The target is a mycothiol-dependent enzyme of the maleylpyruvate isomerase family, from Kocuria flava.

Its sequence is: MPWIGPPLGAAMMASARIMEIFAHGQDVRDALGLPPAASPRLRHVAHLAVAARDYAFAQRRMDPPTEPFRVELTHKDETWTWGPADAAQRVHGAALDFALLATRRRHRQDCAVSAEGPDADAWLDVVQAYAGPPGPGREPGSAIR

The starting design, a 63-residue minibinder, is: MLSKSEVREIVKEVIEEAKRIAKKNGAELSVTYFGYKYDGDDDLLAKLEFKKNGKTTELYIYR

Folding the sequences together gives this model.
Amino acid sequence: MPWIGPPLGAAMMASARIMEIFAHGQDVRDALGLPPAASPRLRHVAHLAVAARDYAFAQRRMDPPTEPFRVELTHKDETWTWGPADAAQRVHGAALDFALLATRRRHRQDCAVSAEGPDADAWLDVVQAYAGPPGPGREPGSAIR
Amino acid sequence: MLSKSEVREIVKEVIEEAKRIAKKNGAELSVTYFGYKYDGDDDLLAKLEFKKNGKTTELYIYR
């Protein structure tokens, strides 16, 4: 995804803060044995993950897909969508679960998200809401001691 | 990508979120804020200690 000029830099920063608060807030909830909490702010976490699709593949030294995906995420009675409605490859599921997956706070096996197509399926194993490099020792499991 | 001041602001917001969750759920929270360190462990930013029902749980916040 190409960088989008200075006005969107502030929006990118605001979304990154929302993502960090969500991810570490989930660490707190896990430490206290509390369930995840959904909010409308999860749309920004999901947006970061979708916008960073090709980056996530590149971080794992994989070739990014050549076609866009359709992503449909449910939050309460709303469906948030990205990508062409007629895309051959698709991802759908609960927005909260997708945000937990994309921040690596839940394993894919514990998330209510599904993929149609081989590249979309591979993406669910590598998706990240963070555009910077993944820290090799900073995966979600290392935050609990 | 993030500057040191941006990281500090995010850590403060995370700590405020932790305080809110702890208060709402009847847990006591103790926070140790490390900031930057000289010994090369500059990825560790804070330690959160929760006490609830006689049980203590620790959580470490990294960059």
């Amino acid at each position: 995804m190409p960088w989008i000029g200075p006005p969107l830099g502030a929006a990118m920063m605001a979304s990154a803060r929302i993502m960090e608060i969500f991810a570490h807030g989930q660490d707190v909830r896990d430490a206290l044995g509390l369930p995840p909490a959904a909010s409308p702010r999860l749309r920004h976490v999901a947006h970061l993950a979708v916008a960073a699709r090709d980056y996530a593949f590149a971080q794992r030294r994989m070739d990014p897909p050549t076609e866009p995906f359709r992503v449909e995420l449910t939050h309460k009675d709303e469906t948030w969508t990205w990508g062409p409605a007629d895309a051959a490859q698709r991802v759908h599921g609960a927005a909260l679960d997708f945000a937990l997956l994309a921040t690596r706070r839940r394993h894919r096996q514990d998330c209510a998200v599904s993929a149609e197509g081989p590249d979309a399926d591979a993406w669910l194993d590598v998706v990240q809401a963070y555009a910077g490099p993944p820290g090799p020792g900073r995966e979600p499991g290392s935050a609990i001691r | 990508m993030l500057s040191k001041s941006e990281v500090r602001e995010i850590v403060k917001e995370v700590i405020e979120e932790a305080k809110r969750i702890a208060k709402k759920n009847g847990a006591e929270l103790s926070v140790t804020y490390f900031g930057y360190k000289y010994d090369g462990d500059d990825d560790l930013l804070a330690k959160l200690e929760f006490k609830k029902n006689g049980k203590t749980t620790e959580l470490y916040i990294y960059r």

The site is mostly helical, running from target M13 to L32, with L34 in the adjoining loop, and it mixes hydrophobic and charged side chains. The binder faces it with its first helix, nearby loops, and its third and fourth strands.

All structures and outcomes here come from computational prediction, and none has been confirmed by experiment. Each candidate is built on and compared with the best design so far, called the reference.

Is the A27Q candidate likely to gain or lose affinity for the target?

It is predicted to gain. Binder A27 sits in a loop against target L32. Glutamine keeps that contact, and binder T57 now reaches L32 too, so the benefit may come from covering this hydrophobic residue more fully. A27Q is carried forward into the reference.

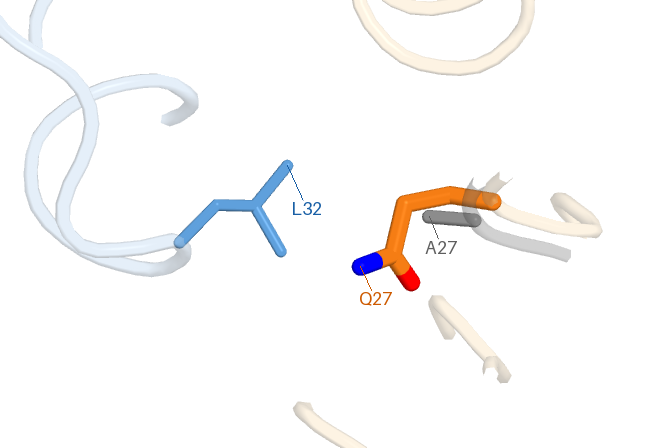
A27Q beside target L32, with the old side chain in gray, the new one in orange and the target in blue. Dashes in these pictures mark polar contacts in a single prediction; the description keeps to bonds found in a majority of the models.

Would E6D be an improvement on the reference?

No, it is predicted to be roughly equal. In the binder's first helix, E6 only grazes target M13 and R17. The shorter aspartate forms a salt bridge with R17, but charge pairs compete with water, which may explain why this one adds so little. E6 stays.

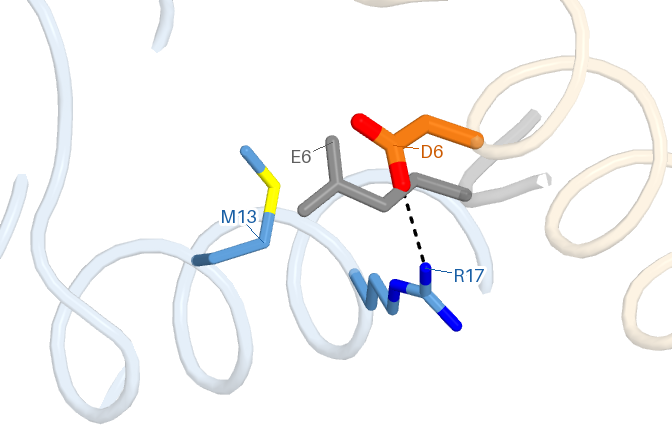
E6D with target M13 and R17.

Is the Y62L candidate predicted to be the better binder?

No, it is predicted to be worse. Tyrosine and leucine at this fourth-strand position both just brush target H24, while binder I21 loses its contact with target G25. The local contacts do not explain the decline, though an aromatic ring may support the binder's sheet better. Y62 stays.

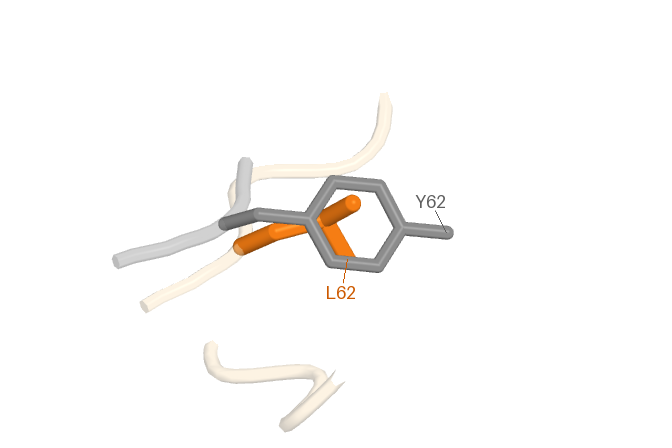
Y62L, with no target residue close enough to be drawn.

Are L48M and Y62F together likely to raise or lower affinity?

Likely neither, as predicted affinity holds. Methionine in the third strand skims target V28 as leucine does, and phenylalanine keeps the faint contact with target H24. Set beside Y62L, this suggests that the ring at binder position 62 matters more than its hydroxyl. Neither mutation is kept.

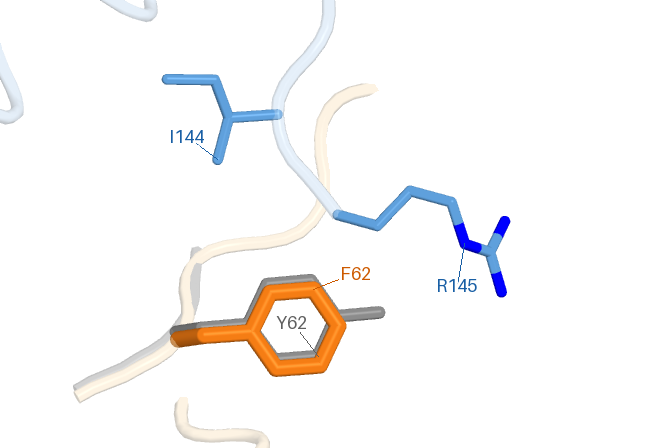
Y62F with target I144 and R145.

Would V14T with F50S improve on the reference?

No, the prediction is a large step backward, and the binder adopts a different pose. Helix residue V14 rests on target I21 and H24, whereas threonine meets V28. Third-strand F50 covers target V28 and L32, whereas serine hydrogen-bonds to the backbone of A31. Losing hydrophobic cover is a plausible cause, but the two effects cannot be separated. Both mutations are dropped.

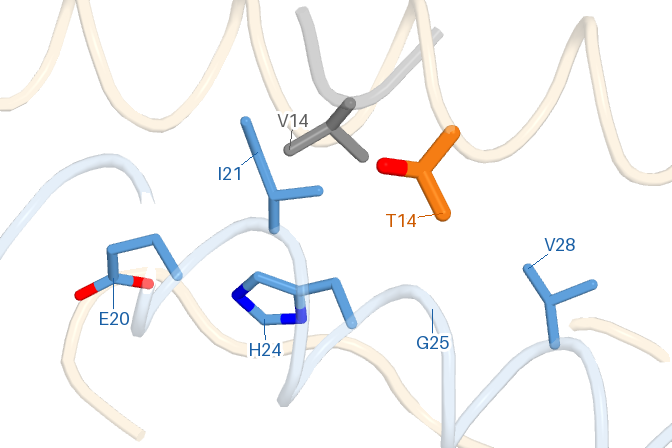
V14T among target E20, I21, H24, G25 and V28.

Does pairing I21M with Y62I give a better predicted binder?

No, a far worse one. The binder's I21 nestles against target G25, V28 and R29 from the first helix, and its Y62 grazes target H24. The candidate cannot be placed reliably on the target, so there are no new contacts to interpret. Either mutation could be responsible, and neither is kept.

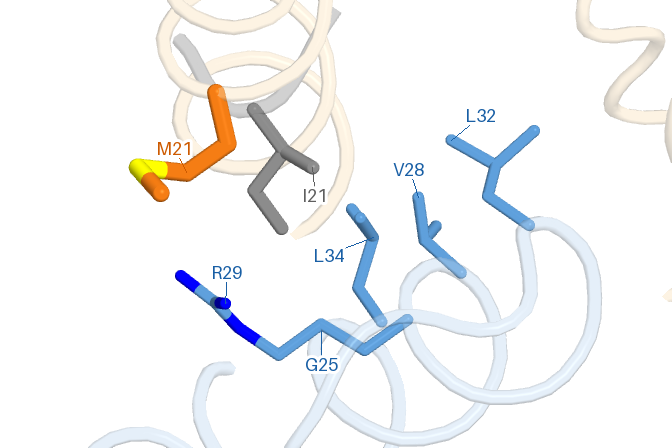
I21M laid onto the reference pose, near target G25, V28, R29, L32 and L34.

Is a candidate with E17R and A18N likely to gain or lose affinity?

It is predicted to lose a great deal, and no dependable pose emerges. In the reference helix, E17 lies against target I21 and A18 lightly touches target V28. One mutation reverses a charge and the other puts a larger, polar group beside a hydrophobic residue, so either might disturb the fit. The reference stands.

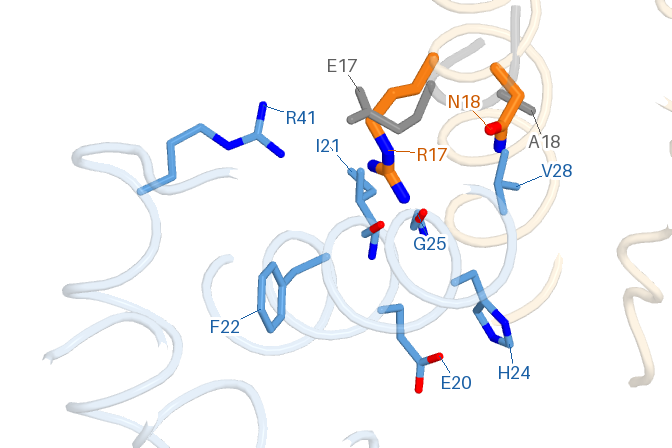
E17R and A18N laid onto the reference pose, with target residues including I21, H24, G25 and V28.

Would M1G with I21M be an improvement?

No, it is predicted to be a large setback. Binder M1 has no lasting target contact, and glycine only brushes target M13. Methionine at binder position 21 keeps target V28 and R29 but trades G25 for L34. The pose shifts, and although some contacts form, binder N25 loses target L34 and binder T57 loses target L32. Two poor results now cast suspicion on I21M, though neither tests it alone. The pair is discarded.

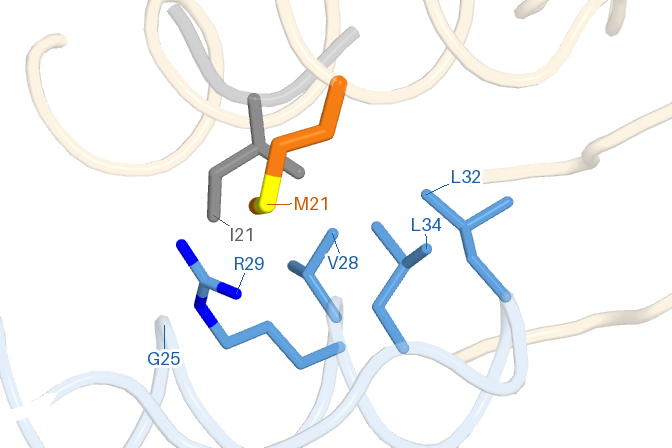
I21M with target G25, V28, R29, L32 and L34.

Is L59I predicted to bind better?

No, it is predicted to bind far worse. On the fourth strand, L59 lies across target D27 and V28, while isoleucine touches V28 and A31. The binder shifts, and its I21 leaves target G25 and V28. A new salt bridge from binder E17 to target R29 does not make up the loss. Since leucine and isoleucine are the same size, the branching pattern seems to matter. L59 stays.

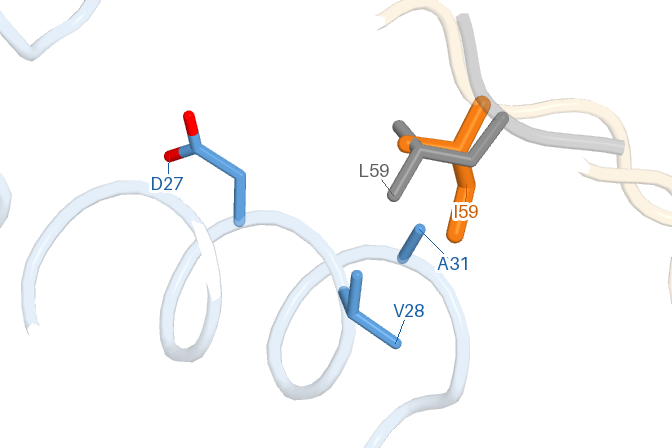
L59I with target D27, V28 and A31.

Is L59Y likely to strengthen or weaken binding?

It is predicted to weaken binding greatly. Leucine's fit against target D27 and V28 gives way to a complex too uncertain to read. A bulky, rigid ring may not fit that space, and the mutation is dropped.

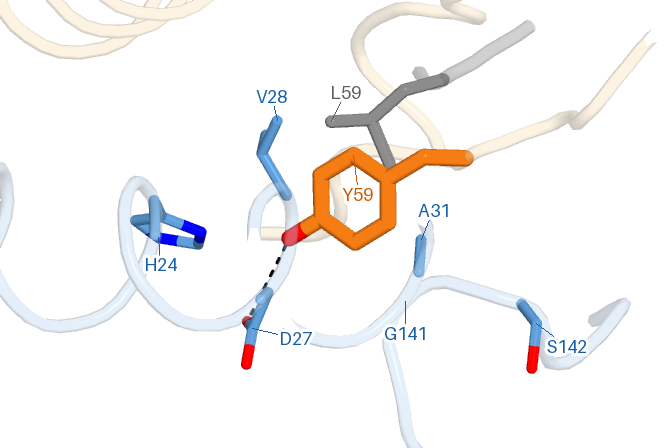
L59Y laid onto the reference pose, with target residues including H24, D27, V28 and A31.

Would L59V improve on the reference?

No, it is a predicted step backward, though a smaller one than L59I or L59Y. Valine keeps target V28 but loses D27. The pose shifts, with the same changes elsewhere as for isoleucine. Both residues branch next to the backbone, so leucine's more distant fork may suit this surface better. L59 is retained.

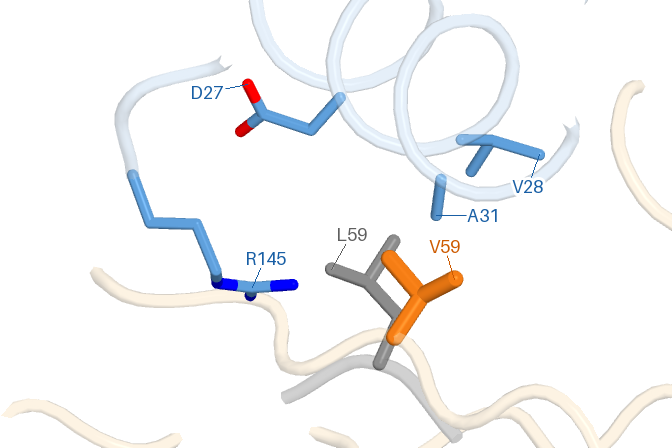
L59V with target D27, V28, A31 and R145.

Do M1Q and N25L together make a better predicted binder?

No, a comparable one. Glutamine adds only a glancing contact with target M13. Near the end of the binder's helix, N25 touches target L34, and leucine covers both L32 and L34. As the pose shifts, binder A18 settles onto target V28, while binder I21 exchanges target G25 and V28 for L34. The gains and losses may cancel, and the reference is unchanged.

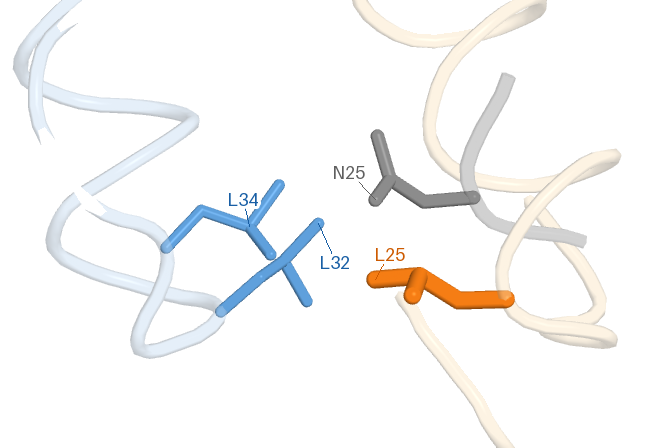
N25L with target L32 and L34.

Is N25L combined with L59F likely to gain or lose affinity?

It is predicted to lose heavily. In the reference, binder N25 meets target L34 and binder L59 meets target D27 and V28, but this candidate has no trustworthy pose. Because N25L is tolerated alongside M1Q, and L59Y also fares badly, the ring at position 59 is the likelier cause. Neither mutation is kept.

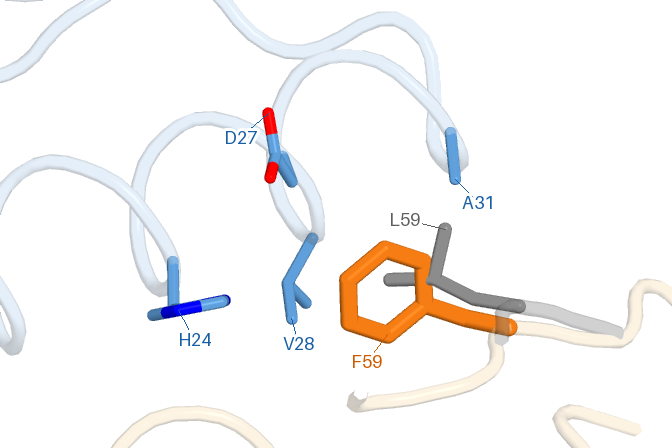
L59F laid onto the reference pose, near target H24, D27, V28 and A31.

Would I21L with D43L be an improvement?

Yes, it is predicted to be one. Leucine at binder position 21 keeps target R29 and exchanges G25 and V28 for L34. In the shifted pose, binder I10 gains target I21 and binder A18 gains target V28. This comes despite binder E13 and E17 leaving target I21, binder F50 leaving target V28, and binder R20 approaching the similarly charged target R29.

Third-strand position 43 makes no steady target contact as either residue. That points toward I21L, but D43L could act through the binder's fold, so the credit belongs to the pair. Both join A27Q in the new reference.

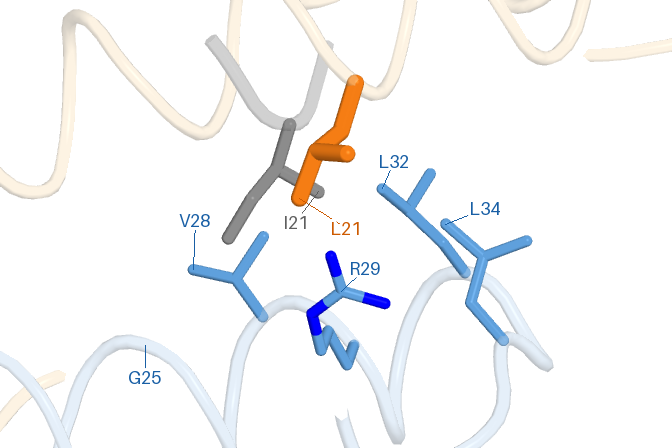
I21L with target G25, V28, R29, L32 and L34.

Is the L2F candidate predicted to be the better binder?

No, it is predicted to be comparable. In the binder's opening loop, L2 rests on target M13 and A16, and the larger phenylalanine also reaches R17. Elsewhere, binder E13 replaces I10 against target I21, and binder L59 loses a contact with target A31, which may offset the added reach. L2 stays.

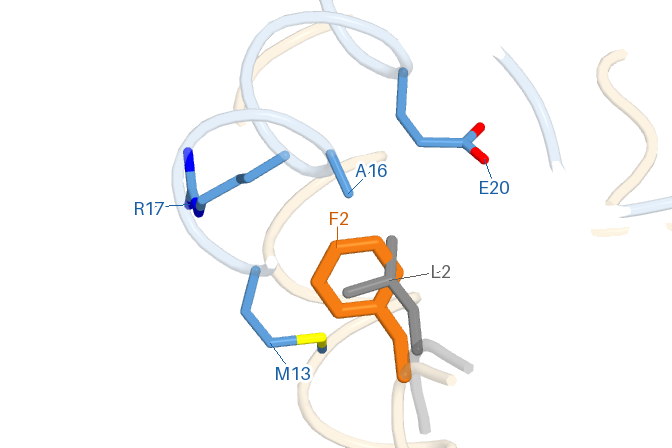
L2F with target M13, A16, R17 and E20.

Are M1Q and L2F together likely to raise or lower affinity?

Likely neither, since modelled affinity stays about level. Phenylalanine again adds target R17, with the same exchanges elsewhere. Binder M1 skims target L8 and M13 in this reference, and glutamine skims only M13, apparently to little effect. The pair is not adopted.

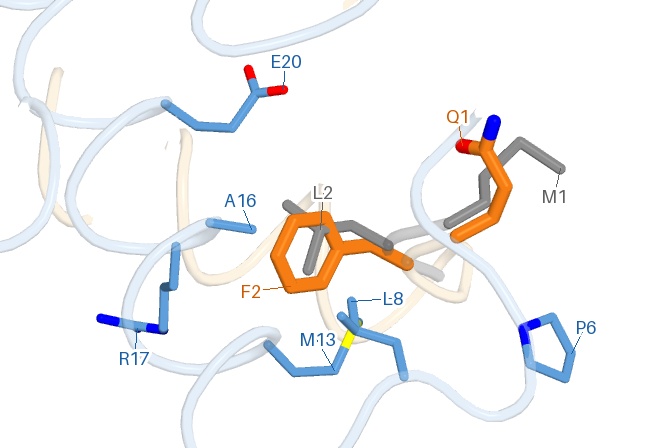
L2F and M1Q with target residues including L8, M13, A16 and R17.

Would M1Q with D41H improve on the reference?

No, it is predicted to be a step backward. Glutamine again gives up the light touch on target L8, and binder loop position 41 has no lasting target contact before or after. Binder N25 loses its hydrogen bond to the backbone of target L32, and binder L59 loses target A31. These losses may outweigh the gains, which include a salt bridge from binder E17 to target R29. As M1Q is tolerated in other candidates, an indirect effect of D41H is plausible but unproven. Both are dropped.

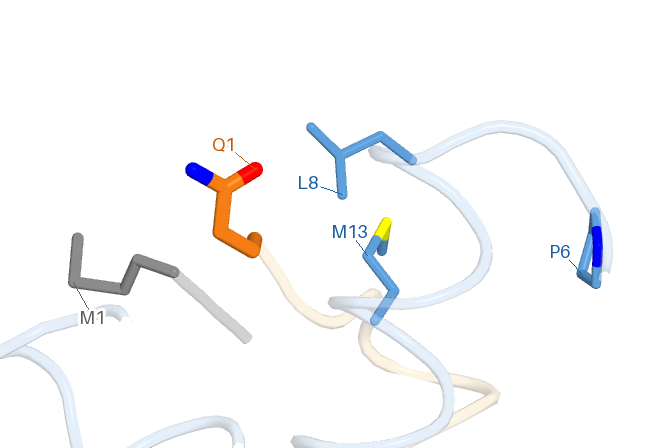
M1Q with target P6, L8 and M13.

The best design overall carries I21L, A27Q and D43L. It is predicted to be far better than the start, and its interface is modelled with confidence.

Its sequence is: MLSKSEVREIVKEVIEEAKRLAKKNGQELSVTYFGYKYDGDDLLLAKLEFKKNGKTTELYIYR

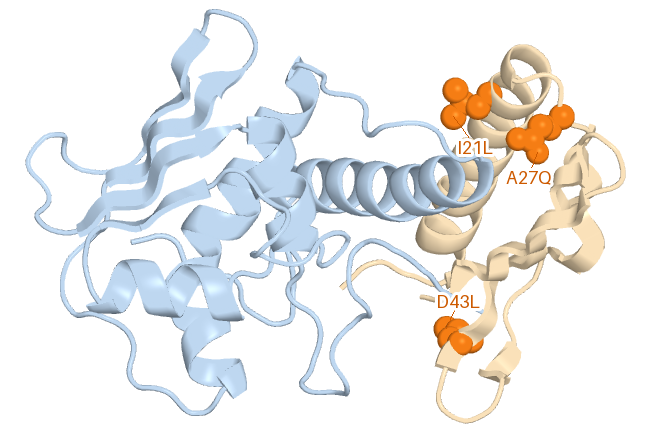
The final complex, with the target in pale blue, the binder in pale orange, and the side chains changed by I21L, A27Q and D43L as orange spheres.

What does this target want from a binder?

The predictions favor well-fitted hydrophobic side chains along the site. Binder L2 covers target M13 and A16. From the binder's helix, I10 lies on target R17, E20 and I21, V14 on target H24, and the small A18 on target V28. From the binder's sheet, F50, T57, L59 and I61 together cover target H24, D27, V28, A31 and L32. Around target R29, L32 and L34, the favored binder residues are L21, tested only with L43, and Q27. Polar support comes from binder N25, which hydrogen-bonds to the backbone of target L32, and binder E13, which pairs with target R17.

The clearest predicted preference is for leucine at binder position 59, where both rings and side chains branched next to the backbone fare worse. An aromatic residue also appears useful at position 62. The predictions argue against the tested combinations containing methionine at position 21, and against the pairs V14T with F50S, E17R with A18N, and M1Q with D41H. Preserving the hydrophobic fit appears to matter more than adding a salt bridge or a larger side chain at the edge of the site.